How do you cover a patch of protein where greasy side chains lie right beside charges of both signs? Burying the first is generally rewarded, while burying the second without a partner is costly. That was the problem posed by a largely helical site on a pentatricopeptide repeat-containing protein from Pentapetalae. Every complex you will meet here was a model, and every binding outcome was predicted from those models rather than measured.

Here is the target: MREAMRIFKEIKDAVPNHVTYTTLIYGYCRLNDLESALSLRDSMADKGLYPTVVTYNSILRKLCEGGRIRDANKLLIELGERNIEPDNVTCNTLINAYCKIVDMASALKVKDKMIGAGLKLDQFIQGIDSWVLQGTRYEMR

And here is the starting nanobody, numbered straight along its chain: QVQLQESGGGLVQAGGSLRLSCAASGSITRRNSMGWYRQAPGKQREFVAISNLAGTKYAGSVKGRFTISRDNAKNTVYLQMNSLEPEDTAVYYCNVSRYFIDYWGQGTQVTVSA

Co-folded model of the target and the binder:
């Protein structure tokens, strides 16, 4: 927070660009200041700049860590409307969030969408449906 | 935006066949799933079939009787429905899944008489 705000204030003569916003958004996410990160995301849109999948993943991770899965889903809708292709980090972040709240049906739906889109699954995610079918649950740490 | 246009529904006698078509306009790719769902009166919408990069998948109740196919050059998905039964009577909806967004057609009525 403090370093990110100081950097932005000190770039007085520079026009904020995509790199500036992405760096600040990542910094606010690292500092657990999600509201500032979301405000900067909105400011990007006002200036005709849009986050990359990497930026979306940073915000998504923090939303999911905070249990804000509905807000995470809204973010994913925005990503899709802008034709930004989700990657393995996007999907794994969401799968892990659903597993933590023991919503295994939703986790399996995300896994199916990854497979349908041709994304490669890691070995752990590949085994989720096995755990559900056997009635055994394994919480990730 | 993706817009979907279904066709091919109608009235058919039990044991007959119908072929549904759904043309998609707008930006879709081979990574996007295309499929069919149906809704009988008073029931929830249910999965019928899907085609995507992982292949095809069918609901157990239609497996062996229905065949989904896809013409990516025309952005069109088809549902060949054979050995139709009165239980197959429903409004059939085309679906395109574009990442985490689902697009739906207006539906086409399929009625199977005894």
């Amino acid at each position: 927070m403090r370093e990110a705000m100081r950097i932005f204030k000190e770039i007085k003569d520079a026009v904020p660009n995509h790199v500036t916003y992405t760096t600040l958004i990542y910094g606010y996410c690292r500092l657990n200041d999600l509201e500032s990160a979301l405000s900067l995301r909105d400011s990007m849109a006002d200036k005709g700049l849009y986050p990359t999948v990497v930026t979306y993943n940073s915000i998504l991770r923090k939303l999911c860590e905070g249990g804000r899965i509905r807000d995470a889903n809204k973010l994913l809708i925005e990503l899709g409307e802008r034709n930004i292709e989700p990657d393995n980090v996007t999907c794994n972040t969401l799968i892990n969030a659903y597993c933590k709240i023991v919503d295994m049906a939703s986790a399996l739906k995300v896994k199916d969408k990854m497979i349908g889109a041709g994304l490669k699954l890691d070995q752990f995610i590949q085994g989720i449906d096995s755990w559900v079918l056997q009635g055994t649950r394994y919480e990730m740490r | 935006q993706v817009q979907l246009q279904e066709s091919g529904g109608g009235l058919v006698q039990a044991g007959g066949s119908l072929r549904l078509s759904c043309a998609a306009s707008g930006s879709i790719t081979r990574r996007n799933s295309m499929g069919w769902y149906r809704q009988a009166p008073g029931k929830q919408r249910e999965f019928v079939a899907i085609s995507n990069l992982a292949g095809t998948k069918y609901a157990g109740s239609v497996k062996g009787r229905f065949t989904i196919s896809r013409d990516n050059a025309k952005n069109t998905v088809y549902l060949q429905m054979n050995s139709l039964e009165p239980e197959d009577t429903a409004v059939y909806y085309c679906n395109v899944s574009r990442y985490f967004i689902d697009y739906w057609g207006q539906g086409t009525q399929v009625t199977v008489s005894a």

This design was our first reference, meaning the best design so far, on which each variant was built. Its CDR3 laid Y99, F100 and I101 against the target, flanked by polar contacts to target N83 and K113. CDR2 sat along target residues 115 to 118, and CDR1 contributed R31.

We began with R31->N + L53->S + A54->G + Y99->F, and predicted binding was reduced. R31 had touched target E85 and hydrogen-bonded to the A117 backbone, while L53 and A54 had rested on target A117, G118 and I115. The variant had no reliable pose, so its new contacts were unknown, but every change trimmed a contacting side chain.

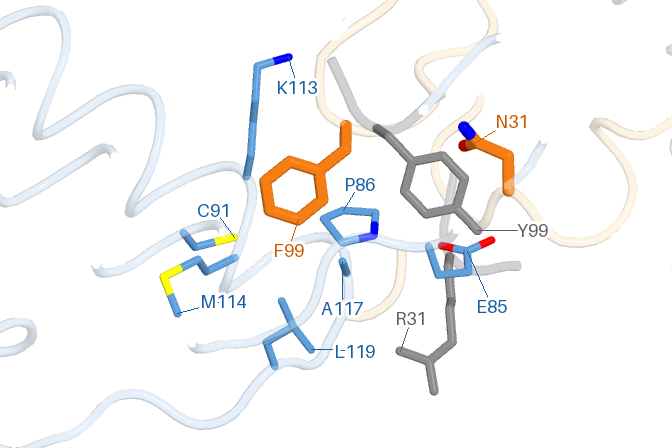
Y99->F and R31->N near target E85, P86 and A117, with old side chains gray, new ones orange and target residues blue. Here and below, any dashes link polar atoms that lie close in one sampled model; some don't hold up in repeat predictions, and the text doesn't count them.

R31->L + L53->I + Y99->H + F100->L also ranked lower. F100 had lain against target L76, P86 and L94, a hydrophobic group that a smaller leucine might cover less well. The model could not place this variant with confidence, and no single change could be blamed.

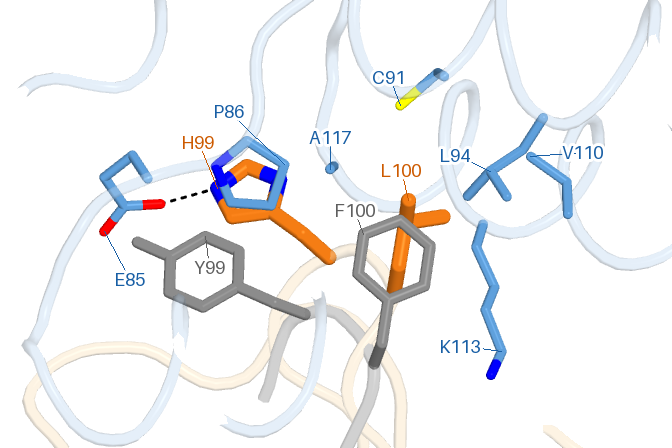
F100->L and Y99->H with target P86, L94, V110 and K113.

The single change I101->F was disfavored by the calculation. Isoleucine had packed against target I77 and G80, and with phenylalanine no dependable arrangement emerged. Perhaps a rigid ring was too bulky so close to the helix.

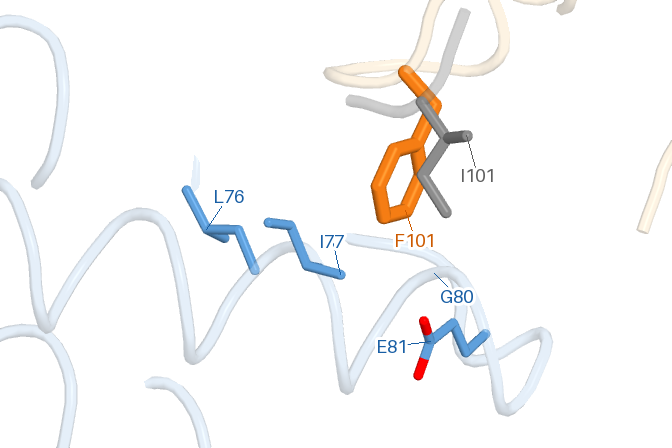
I101->F beside target L76, I77, G80 and E81.

For N52->G + A54->M + R98->E + Y99->K, predicted affinity was lower. R98 had hydrogen-bonded to target N83, and Y99 had packed on E85 and P86. The pose was uncertain, but reversing one charge and swapping a ring for another charge may have disturbed CDR3.

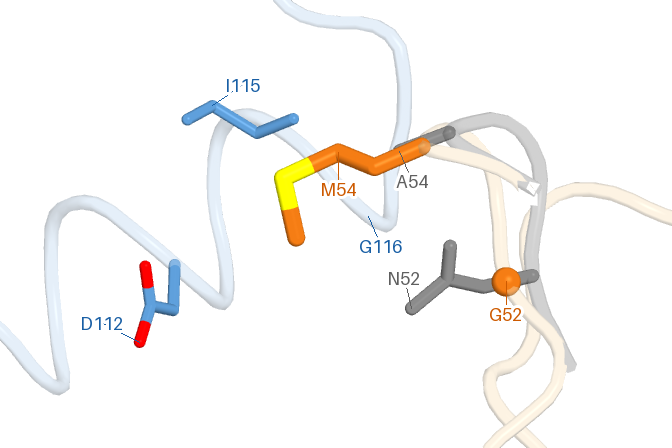
A54->M and N52->G, laid onto the earlier pose, with target D112, I115 and G116.

N52->S + A54->V + Y99->F + I101->L reduced predicted binding as well. These fairly conservative changes altered the residues touching target G116, I115, P86 and I77. With no trustworthy complex, contacts could not explain the loss.

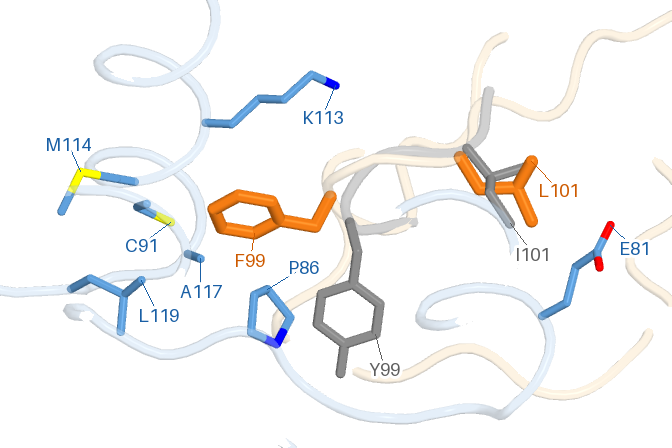
Y99->F and I101->L with target E81, P86, C91 and K113.

With I101->L alone, predicted binding was essentially unchanged. Leucine kept the contact with target G80 and traded I77 for E81. The position apparently accepted either aliphatic shape, so the previous loss probably involved the other changes. The starting design remained the reference.

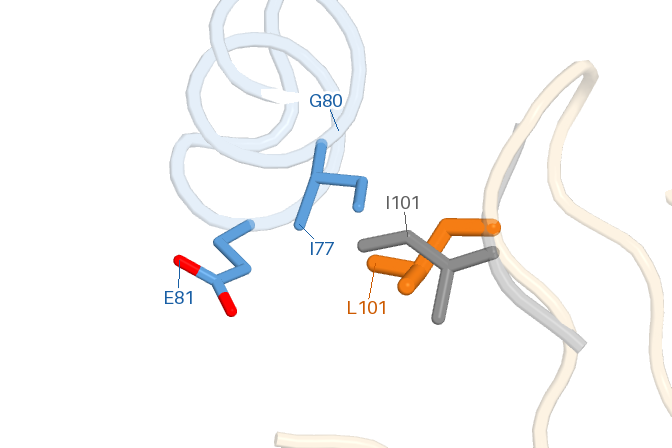
I101->L beside target I77, G80 and E81.

R31->Y ranked lower, and its placement was uncertain. Tyrosine may have been unable to reproduce the arginine's contacts with target E85 and A117, or its ring may simply have fitted poorly.

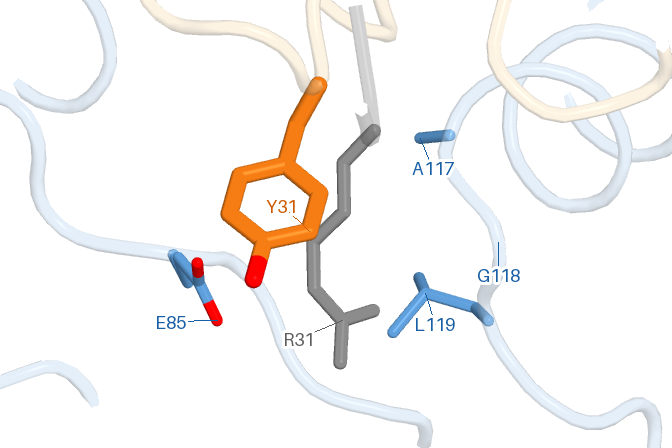
R31->Y near target E85, A117, G118 and L119.

Then came S27->D + R98->K + Y99->W + I101->L, which improved predicted binding and became the reference. Where tyrosine had touched only target E85 and P86, tryptophan spread across P86, C91, K113, M114, A117 and L119. It also hydrogen-bonded to E85 and made a backbone-mediated hydrogen bond with K113. An indole offers a broad nonpolar face with a hydrogen-bond donor on its edge, which suits such a mixed surface.

Meanwhile, D27 gained a hydrogen bond to target N83, where serine had made no steady contact. K98 kept its own bond to N83, L101 lay on G80 and E81, and binder D102 lost its salt bridge to K113. Tryptophan was a tempting explanation for the gain, but it was never tested alone.

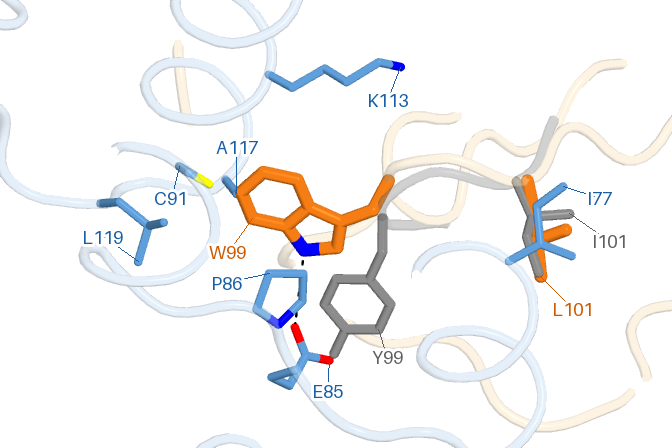
Y99->W and I101->L with target I77, E85, P86, C91, K113 and L119.

Against this new reference, D27->S + R31->L + N52->R + S97->T ranked far lower. It removed the D27 bond to target N83 and a salt bridge that R31 now made with E85, and it lengthened the side chain facing G116. No convincing pose remained to tell these effects apart.

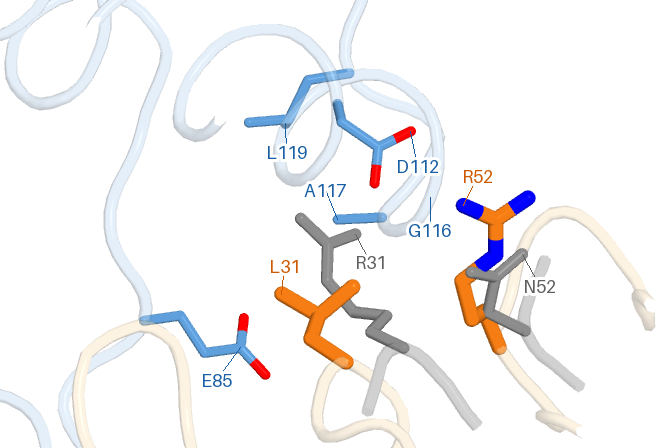
R31->L and N52->R with target E85, D112, G116 and A117.

R31->V was favored by the calculation and was carried forward. Valine made no steady target contact, so the arginine's salt bridge to E85 and its packing on A117 were gone. But binder R30 now paired with E85 and packed on N83, while D27 lost its packing there and kept its hydrogen bond. The benefit thus seemed indirect, with a small residue at 31 letting its neighbor take over. The tyrosine tried earlier was much bulkier and sat in a different background.

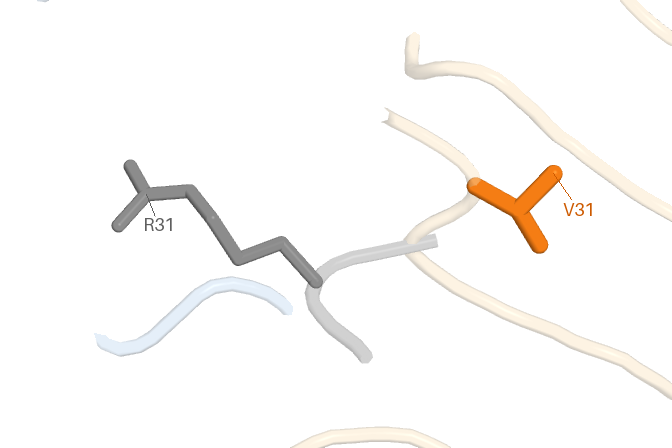
R31->V, with the old binder laid onto the new pose and no target residue near enough to draw.

With S97->E + K98->S + F100->I + L101->Y, predicted affinity was much lower. K98 had been bonding to target N83 and the G80 backbone, a reach that serine probably lacked. F100 had covered L76, P86, L94, V110 and K113. Shrinking it while placing a ring at 101 may have spoiled the fit, though the pose was too doubtful to say.

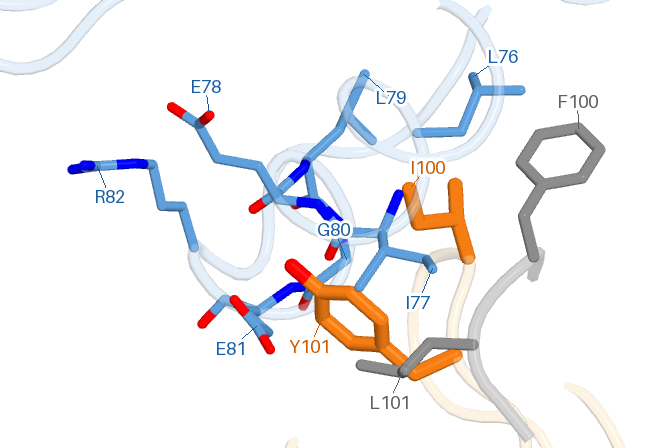
F100->I and L101->Y, laid onto the earlier pose, along target L76 to R82.

The calculation strongly disfavored D27->F + R30->Y + A54->I + K98->R, which had no clear binding geometry. Aromatic rings replaced the charged CDR1 partners of target N83 and E85, plausibly a poor match for that polar loop. Arginine at 98 had bonded to N83 in the starting design, making it a less obvious suspect.

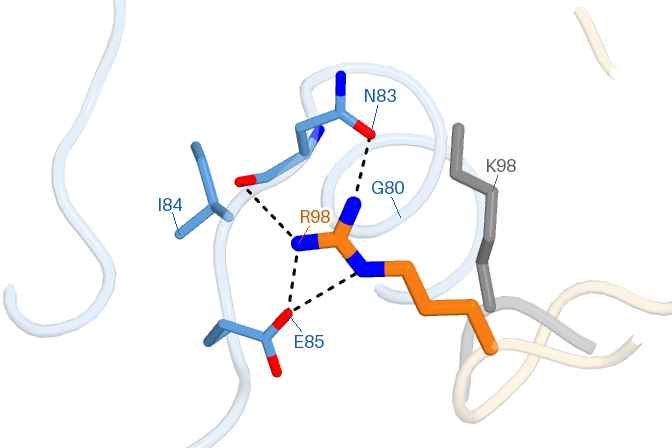
K98->R with target G80, N83, I84 and E85.

D27->E + R30->Q + N52->D + L101->G sharply reduced predicted binding. Glutamine lacked the charge that had paired R30 with target E85, and glycine had no side chain to lay on G80 and E81. Either could have mattered, but the model settled on no credible complex.

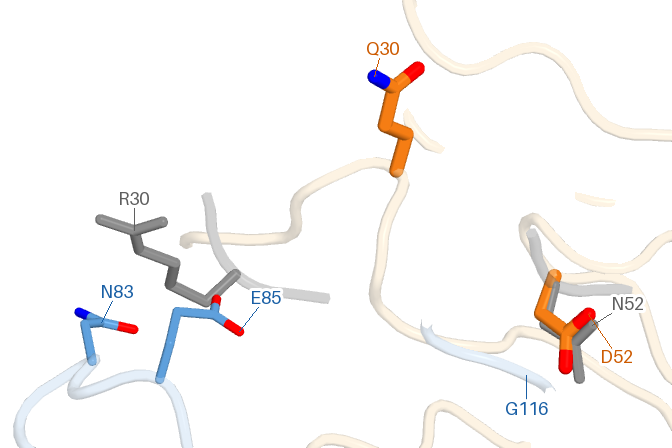
R30->Q and N52->D, laid onto the earlier pose, with target N83, E85 and G116.

D27->S + L53->S + K98->Q + W99->F ranked far lower too, again without a secure pose. It altered both hydrogen-bond partners of target N83 and removed the leucine resting on A117. Phenylalanine also offered less surface than tryptophan, and no ring donor for E85.

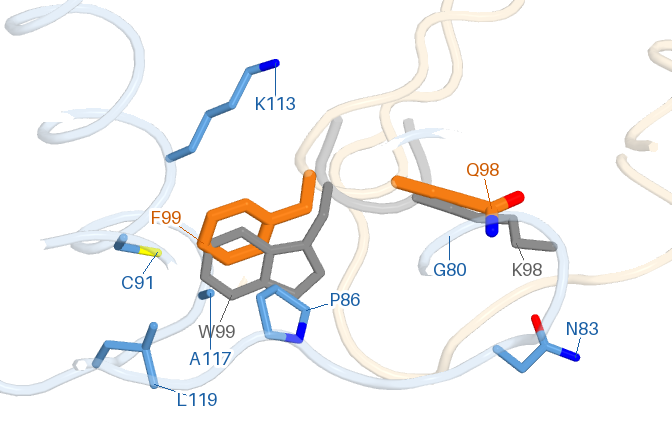
W99->F and K98->Q with target G80, N83, P86, C91, K113 and L119.

For R30->K + D102->E, predicted affinity was higher, and both changes were kept. K30 packed against target N83 and E85 but lacked the arginine's salt bridge. E102 formed a salt bridge with target K113, which aspartate had only grazed. The extra methylene probably supplied the reach, although the two changes were not separated.

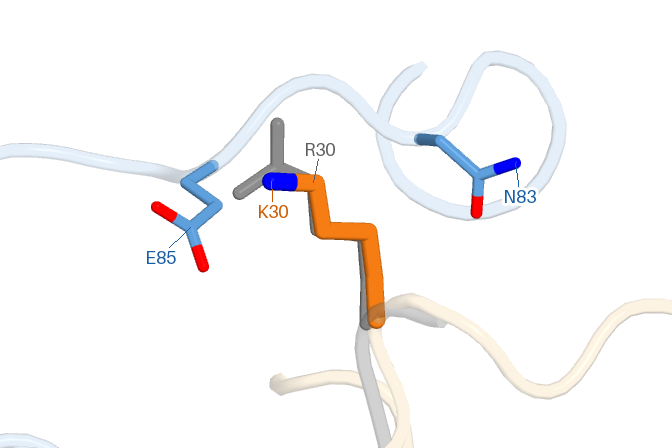
R30->K beside target N83 and E85.

That variant was the best overall. It ranked far higher than the start, with a modeled interface of moderate confidence, and carried S27->D + R30->K + R31->V + R98->K + Y99->W + I101->L + D102->E.

Here is its sequence: QVQLQESGGGLVQAGGSLRLSCAASGDITKVNSMGWYRQAPGKQREFVAISNLAGTKYAGSVKGRFTISRDNAKNTVYLQMNSLEPEDTAVYYCNVSKWFLEYWGQGTQVTVSA

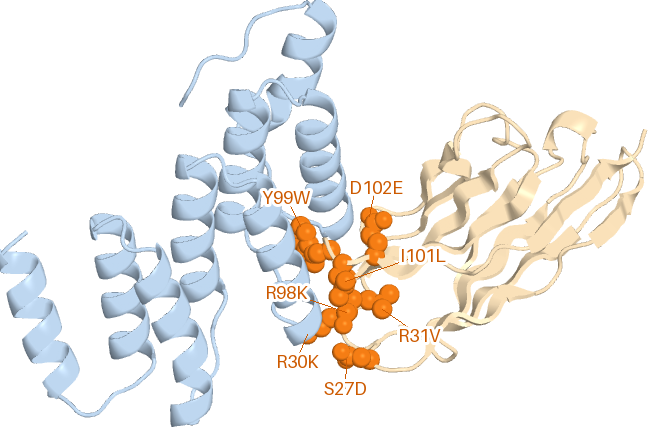
The whole final complex, with the target pale blue, the binder pale orange and side chains that differ from the start as orange spheres.

So what did this target want? The predictions favored an aromatic center in CDR3, with binder W99 spread from target P86 to L119 and F100 against L76, L94 and V110. Beside them, position 101 suited leucine or isoleucine. Around that center they favored polar side chains with enough reach: D27 and K98 for target N83, a basic residue at 30 near E85, and E102 for K113. A small valine was preferred at 31 once the other CDR3 and CDR1 changes at 27, 98, 99 and 101 were in place. In CDR2, N52, L53 and A54 stayed along target I115 to A117, with L53 bonded backbone to backbone with G116.

The predictions argued against phenylalanine at 101 and tyrosine at 31, each tested alone. More tentatively, since these changes only came in groups, they argued against shrinking the central aromatics, stripping the polar partners from target N83 and E85, or reworking CDR2.